Designing a minibinder against a bacterial GIY-YIG domain protein

A tryptophan at the very end of the target chain offers the largest aromatic surface of this site, which also takes in a stretch of β-strand, neighbouring helices and the N-terminus. The target is a bacterial GIY-YIG domain-containing protein, possibly a single domain of it, and the binder is a helical protein of 88 residues.

Target sequence: MSWFLYLVQGKDSSLYTGITTDIQRRVKEHNQKKGAKALRGKLPVKLVYQEVFSDKISAAKREIEIKKLRREEKLELIGAVAQW

Starting binder: ERKKFLKAIEKLLKRYADELKKKGWSEKQIKELMDFLEKMAEKKGGESPEERQFVKILVITILRQAAKNPDDPNFRKIIESLKKDFLQ

Computed backbone of the complex, before any changes:
Amino acid sequence: MSWFLYLVQGKDSSLYTGITTDIQRRVKEHNQKKGAKALRGKLPVKLVYQEVFSDKISAAKREIEIKKLRREEKLELIGAVAQW
Amino acid sequence: ERKKFLKAIEKLLKRYADELKKKGWSEKQIKELMDFLEKMAEKKGGESPEERQFVKILVITILRQAAKNPDDPNFRKIIESLKKDFLQ
């Protein structure tokens, strides 16, 4: 079962990091106010980055790494996949 | 919209094929990966912009993972997991 590390961006450009097995379901949950409390007041959010892993532990390790990044480092990740 | 999306995926695959050659991938391995990613994009690059965004980012990050560490022992496991999840 694939696990995804992902970033969503709120309407205020804030970035939120999470992991899930189903990105589309999770983004929908966030936008229905059933997701992370940190995103309240920042809806709608959109998917801006993801990485895929074969297990939860690998995704969770990456989540910890990503959460330690400064905003500009996260923006570099997003920029690398956003163009095309 | 769908045709434009699939054409953009094709251009991306061609660009990374050259990079994977430089990283030591055989032409056969490259073709197998590119065929898988193209099939995934055709099946999952659905009618909504959200589905196309998901697939685009997924393809790009897989290609970047492949190029970053060509001998990554976990990369094959990731591809197998994706095949089970997305190519039924």

All structures and outcomes here come from computational prediction, and real binding may differ. Each trial makes one or more replacements in the binder and is compared with the reference, the best design up to that point. At the outset, binder helix 3 lies along the target strand from L47 to V52, while helix 4 meets target S2, F4 and V52 to S54.

Trial 1. Q53H replaces a helix 3 glutamine that hydrogen-bonds to the backbone of target L47. In the Q53H variant, predicted recognition of the target is about equal to that of the reference. Histidine makes the same bond, so either polar side chain seems able to serve. The replacement is not kept.

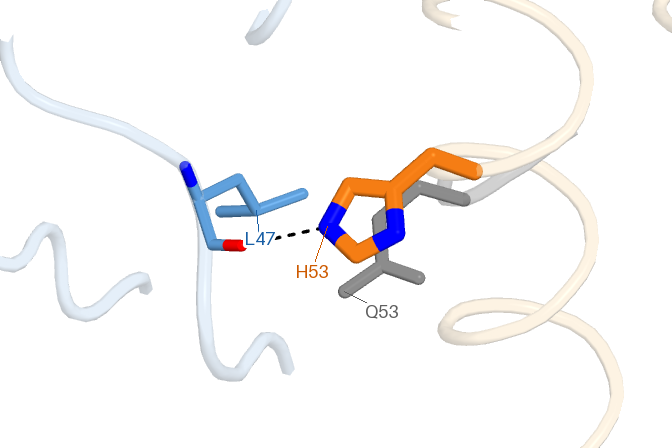
Q53H beside target L47, with the old side chain in gray, the new one in orange and target residues in blue. The close-ups each come from a single predicted structure, whose polar contacts are dashed; a bond that most other predictions lack is treated as absent in the text.

Trial 2. E51D+Q53G+T61Q alters three helix 3 residues: E51 grazes target Q24, Q53 bonds to the target L47 backbone, and T61 lies loosely near target Y49, Q50 and V81. When these are applied, contact with the target should weaken. D51 bonds to target Q24 and Q61 rests against target Y49, but G53 makes no lasting contact. Glycine gives up a hydrogen bond and tends to destabilize helices, making it a plausible but unproven cause. The reference stands.

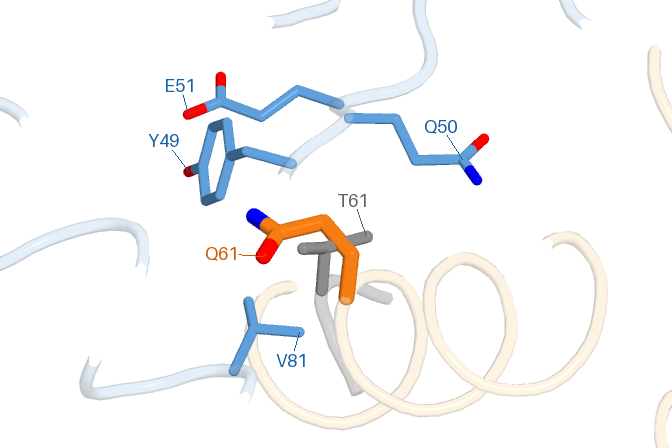
T61Q with target Y49, Q50, E51 and V81.

Trial 3. L12I+I78A changes a helix 1 leucine with no lasting target contact and a helix 4 isoleucine that leans on target V52 and F53. In comparison to the reference, this binder shows a large predicted gain in affinity. I12 reaches target W84, A78 retains both partners, and binder T61 gains a bond to the target Q50 backbone. The smaller alanine may let helix 4 settle closer, though the two replacements cannot be credited separately. This becomes the reference.

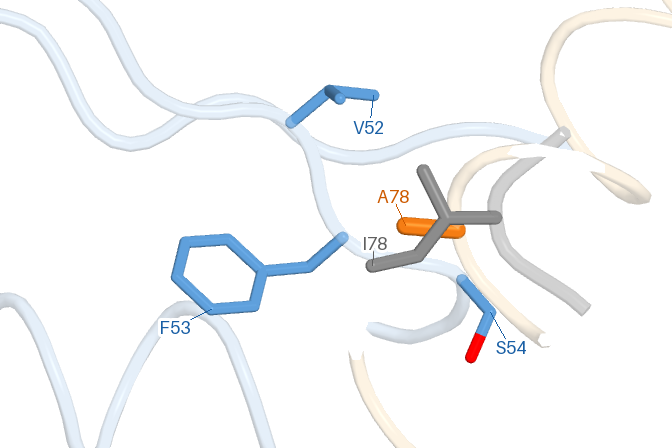
I78A with target V52, F53 and S54.

Trial 4. In Y16F+E50R+S81E, the outgoing Y16 touches target W84, the E50 backbone bonds to target Q24, and S81 bonds to target S2 and touches S54. In this variant, predicted recognition is far poorer. The binder adopts a different pose, with F16 and E81 out of contact and R50 forming a salt bridge to target E73 near the like-charged target R70. Reversing one charge and adding another may disfavor the original placement. All three are dropped.

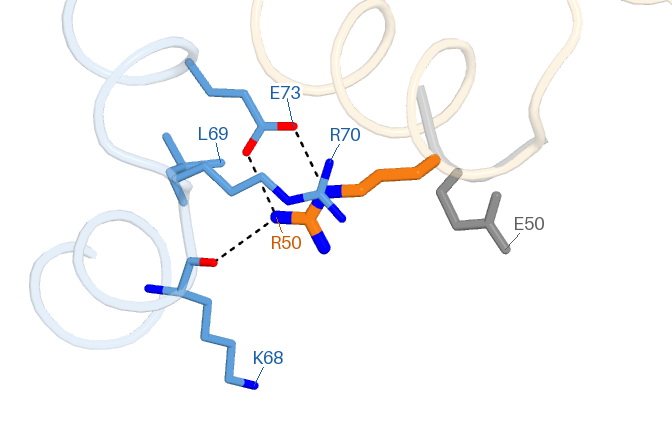
E50R with target K68, L69, R70 and E73, the old binder laid onto the new pose.

Trial 5. I12L+K56H+I60V changes three neighbours of target W84. I12 lies against it, K56 touches it and bonds to its backbone, and I60 contacts both it and target V81. When these are applied, contact with the target should weaken greatly. All still touch the tryptophan, but H56 lacks the bond, and the binder F54 backbone loses its bond to target Q50. Undoing L12I and shortening residue 60 may loosen the fit, though no single cause is isolated. The reference is unchanged.

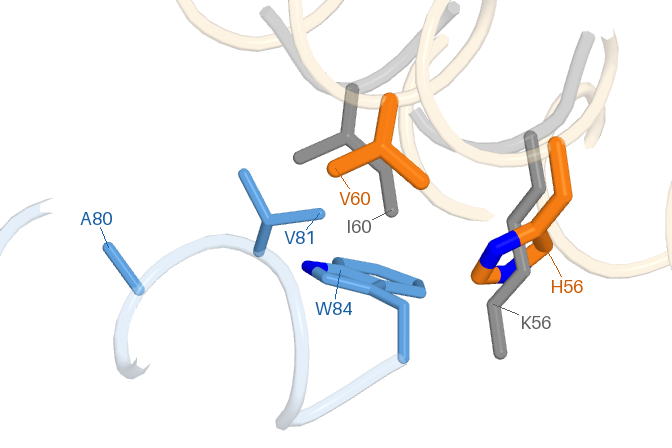
I60V and K56H with target A80, V81 and W84.

Trial 6. I57L replaces a central helix 3 residue that nestles against target L47, V48, Y49, Q50 and V81. The binder carrying I57L shows a predicted loss of affinity. Leucine keeps the other partners but loses target Y49. Since the two side chains are the same size, isoleucine's branching near the backbone probably suits this surface better. I57 stays.

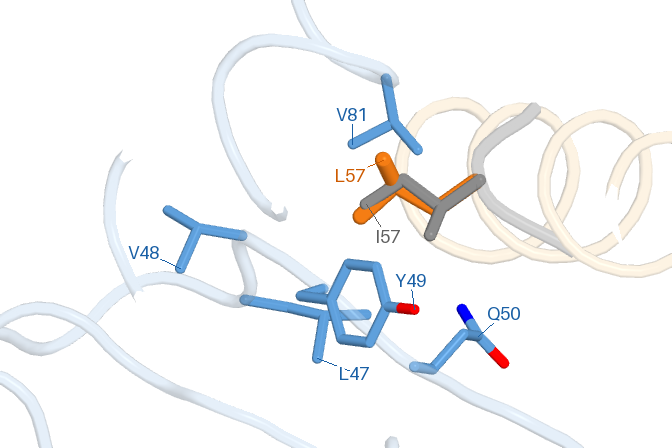
I57L with target L47, V48, Y49, Q50 and V81.

Trial 7. E51T replaces the glutamate that only brushes target Q24. In the E51T variant, predicted recognition is far poorer. T51 gains a hydrogen bond to target Q24, while binder F54 leaves target F4, as it does without penalty in trial 1. These contacts do not explain the drop, though lost charge or threonine's weaker preference for helices might. E51 stays.

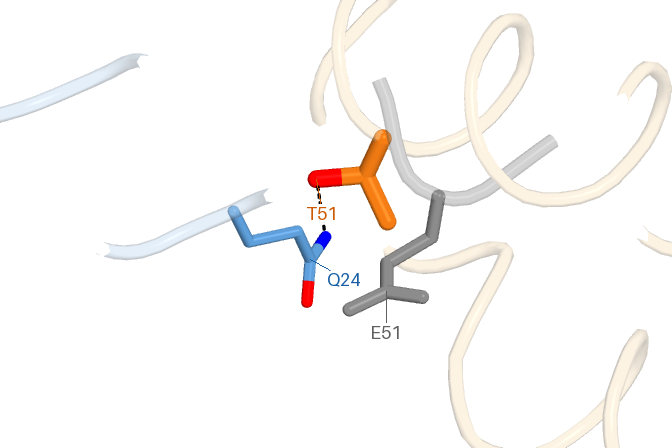
E51T beside target Q24.

Trial 8. P49E+Q53H+F54N alters the start of helix 3. P49 has no lasting target contact, Q53 bonds to the target L47 backbone, and F54 covers target F4, I23, L47 and Q50. When these are applied, contact with the target should strengthen. E49 remains clear of the target, H53 keeps the bond and adds target K46, and N54 bonds to target Q24 while touching I23 and L47. Binder E50 also reaches target V27 and N31. A smaller, polar residue 54 may suit this partly polar edge, and removing proline may help the helix shift. Q53H alone was neutral earlier, but the credit cannot be divided. This becomes the reference.

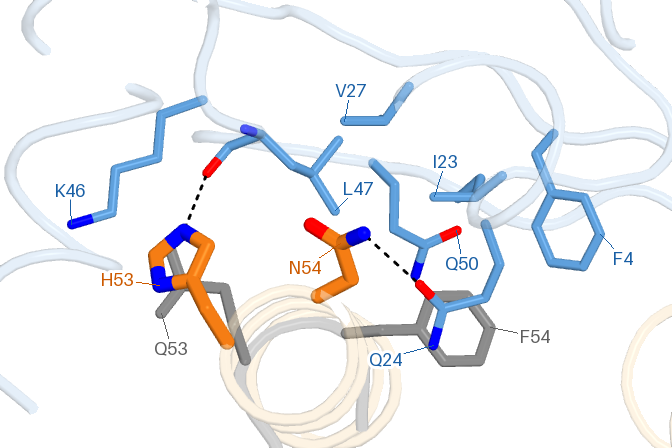
F54N and Q53H with target F4, I23, Q24, V27, K46, L47 and Q50.

Trial 9. S81N replaces the helix 4 serine that bonds to target S2 and touches S54. The binder carrying S81N shows essentially no change in predicted affinity. N81 sits only loosely near the target's N-terminus, while binder N74 gains bonds to target S54 and D55, which may compensate. The replacement is not kept.

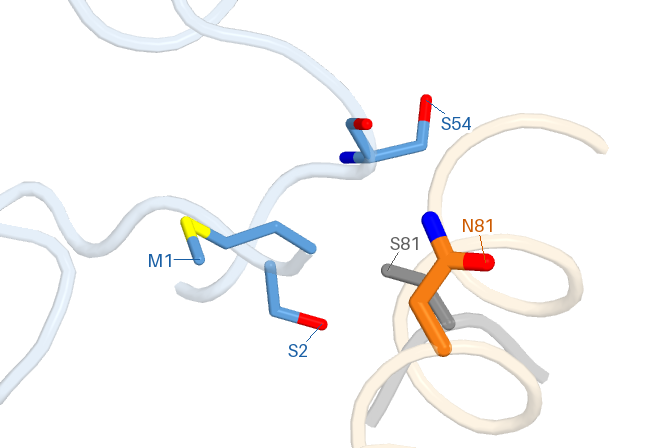
S81N with target M1, S2 and S54.

Trial 10. R15K+K84R exchanges basic residues at binder R15, which lies against target W84, and binder K84, which has no lasting target contact. In this variant, predicted recognition matches that of the reference. K15 still meets the tryptophan and R84 stays clear, suggesting that either long, positive side chain will do. Neither is carried forward.

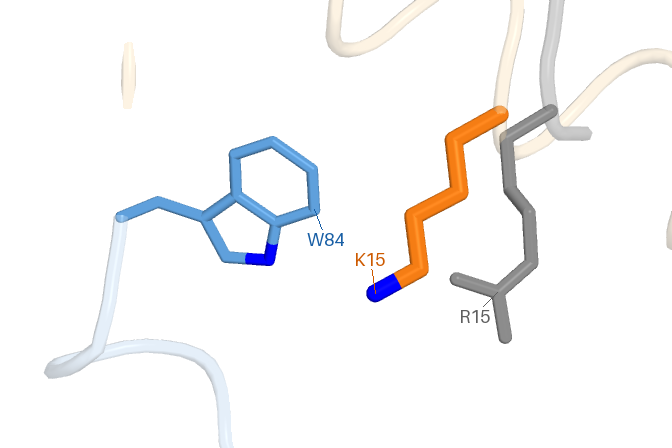
R15K beside target W84.

Trial 11. K68E reverses the charge of a helix 3 lysine with no persistent target partner. When K68E is applied, contact with the target should persist about unchanged. E68 finds no partner either. Binder E50 loses target V27 and N31 as I57 regains target V48 and Q50, perhaps an even trade. The reference stands.

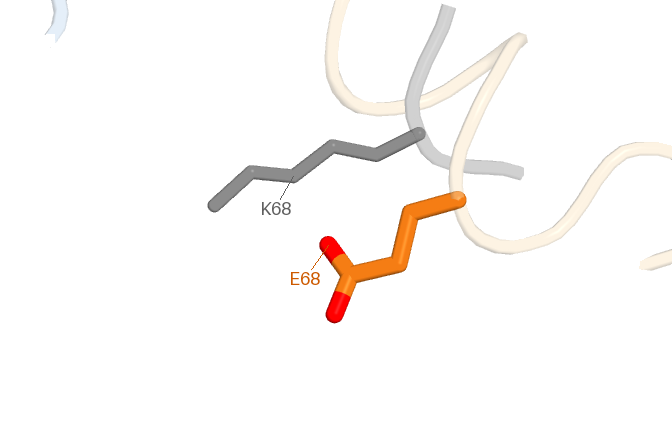
K68E, with no target residue close enough to be drawn.

Trial 12. I60M replaces the isoleucine that rests against target V81 and W84. The binder carrying I60M shows a predicted loss of affinity. Methionine reaches the same partners, and the shifts elsewhere resemble those of the neutral trial 11, so the contacts explain little. A flexible, unbranched chain may fill this spot less snugly. I60 stays.

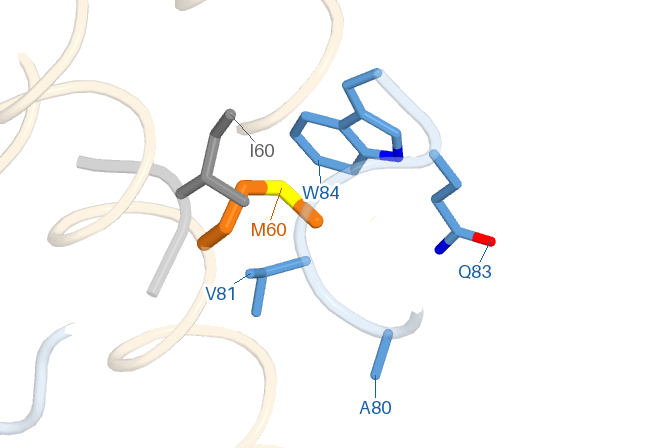
I60M with target A80, V81, Q83 and W84.

Trial 13. R64L+D85H changes R64, which skims target A80 and V81, and D85, which touches target M1 and bonds to S2. In this variant, predicted recognition is level with the reference. L64 settles against target A80 and V81, whereas H85 loses contact and binder K56 leaves target W84. New hydrophobic contact may offset the lost polar bonds. Neither replacement is kept.

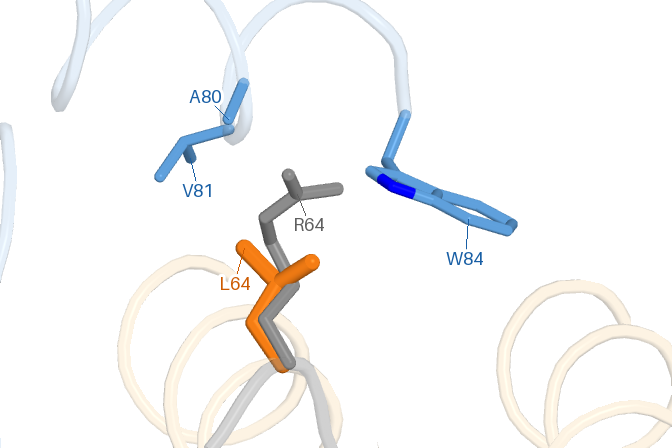
R64L with target A80, V81 and W84.

Trial 14. I60L+D85E changes the isoleucine against target V81 and W84 and the aspartate at target M1 and S2. When these are applied, contact with the target should stay much the same. L60 keeps both partners, and E85 retains only the bond to the target S2 backbone. Leucine, branched and equal in size to isoleucine, appears tolerable in this pairing. The reference is unchanged.

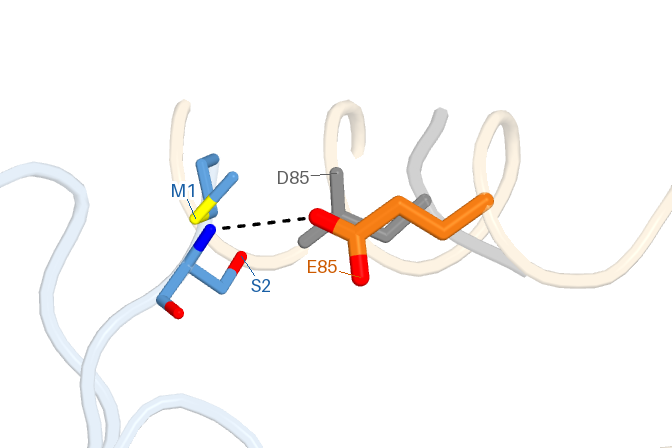
D85E with target M1 and S2.

Trial 15. Y16G removes a helix 1 ring that lies against target W84. In comparison to the reference, this binder shows a predicted gain in affinity. G16 hardly reaches the tryptophan and binder K56 lets go of it, but binder E19 and L63 now meet it, and R15 bonds to the target Q83 backbone. Removing the ring probably makes room for the target's tail to settle between helices 1 and 3. This becomes the reference.

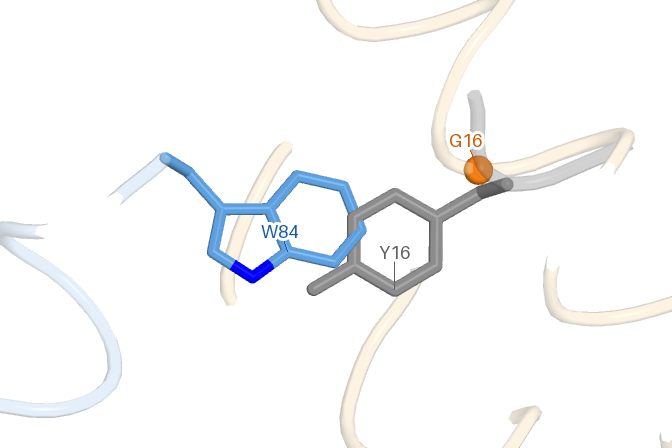
Y16G beside target W84.

Trial 16. K44Y replaces a helix 2 lysine whose backbone bonds to target Q24. In the K44Y variant, predicted recognition is about equal to that of the reference. Y44 keeps the bond, as expected of a contact that needs no particular side chain. The replacement is not kept.

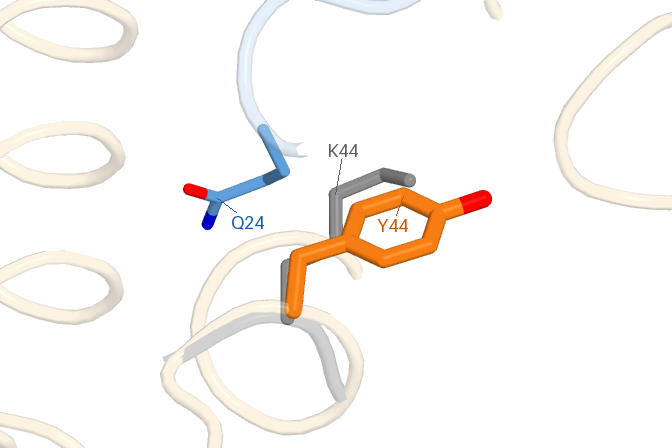
K44Y beside target Q24.

The best design is that of trial 15, carrying L12I+Y16G+P49E+Q53H+F54N+I78A. It is predicted to bind far better than the starting binder, with a confidently modelled interface.

Final binder: ERKKFLKAIEKILKRGADELKKKGWSEKQIKELMDFLEKMAEKKGGESEEERHNVKILVITILRQAAKNPDDPNFRKAIESLKKDFLQ

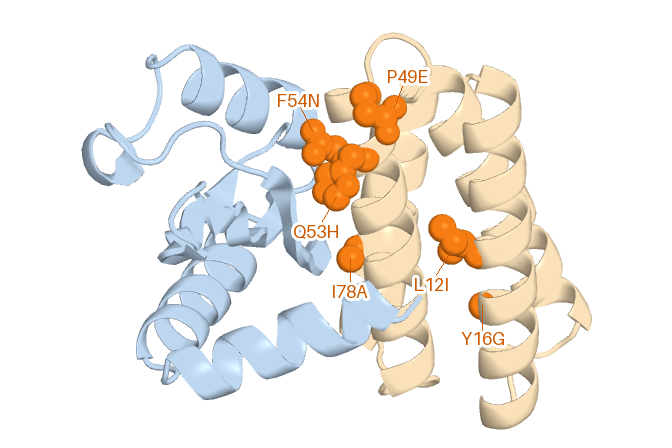
The final complex, with the target in pale blue, the binder in pale orange and side chains that differ from the start as orange spheres.

Against this target, the predictions favor a helix laid along the strand, with isoleucine at binder position 57 on target L47 and Y49, and T61 bonding to target Q50. Around target V81 and W84 they favor isoleucine or leucine at binder position 60, a long basic residue at 15 and free space at 16. The edge near target Q24, N31 and the L47 backbone suits polar binder residues: E50, E51, N54, and histidine or glutamine at 53. Isoleucine at 12 with alanine at 78 is favored as a pair, meeting target W84 and target V52 and F53 respectively. Binder S81 and D85 bond to target S2 but tolerate some change, as do binder positions 44, 68 and 84.

The predictions argue against E51T, I57L and I60M individually, and against E51D+Q53G+T61Q, Y16F+E50R+S81E and I12L+K56H+I60V as combinations. Side-chain shape and room to settle appear to count for more here than simply adding a hydrogen bond.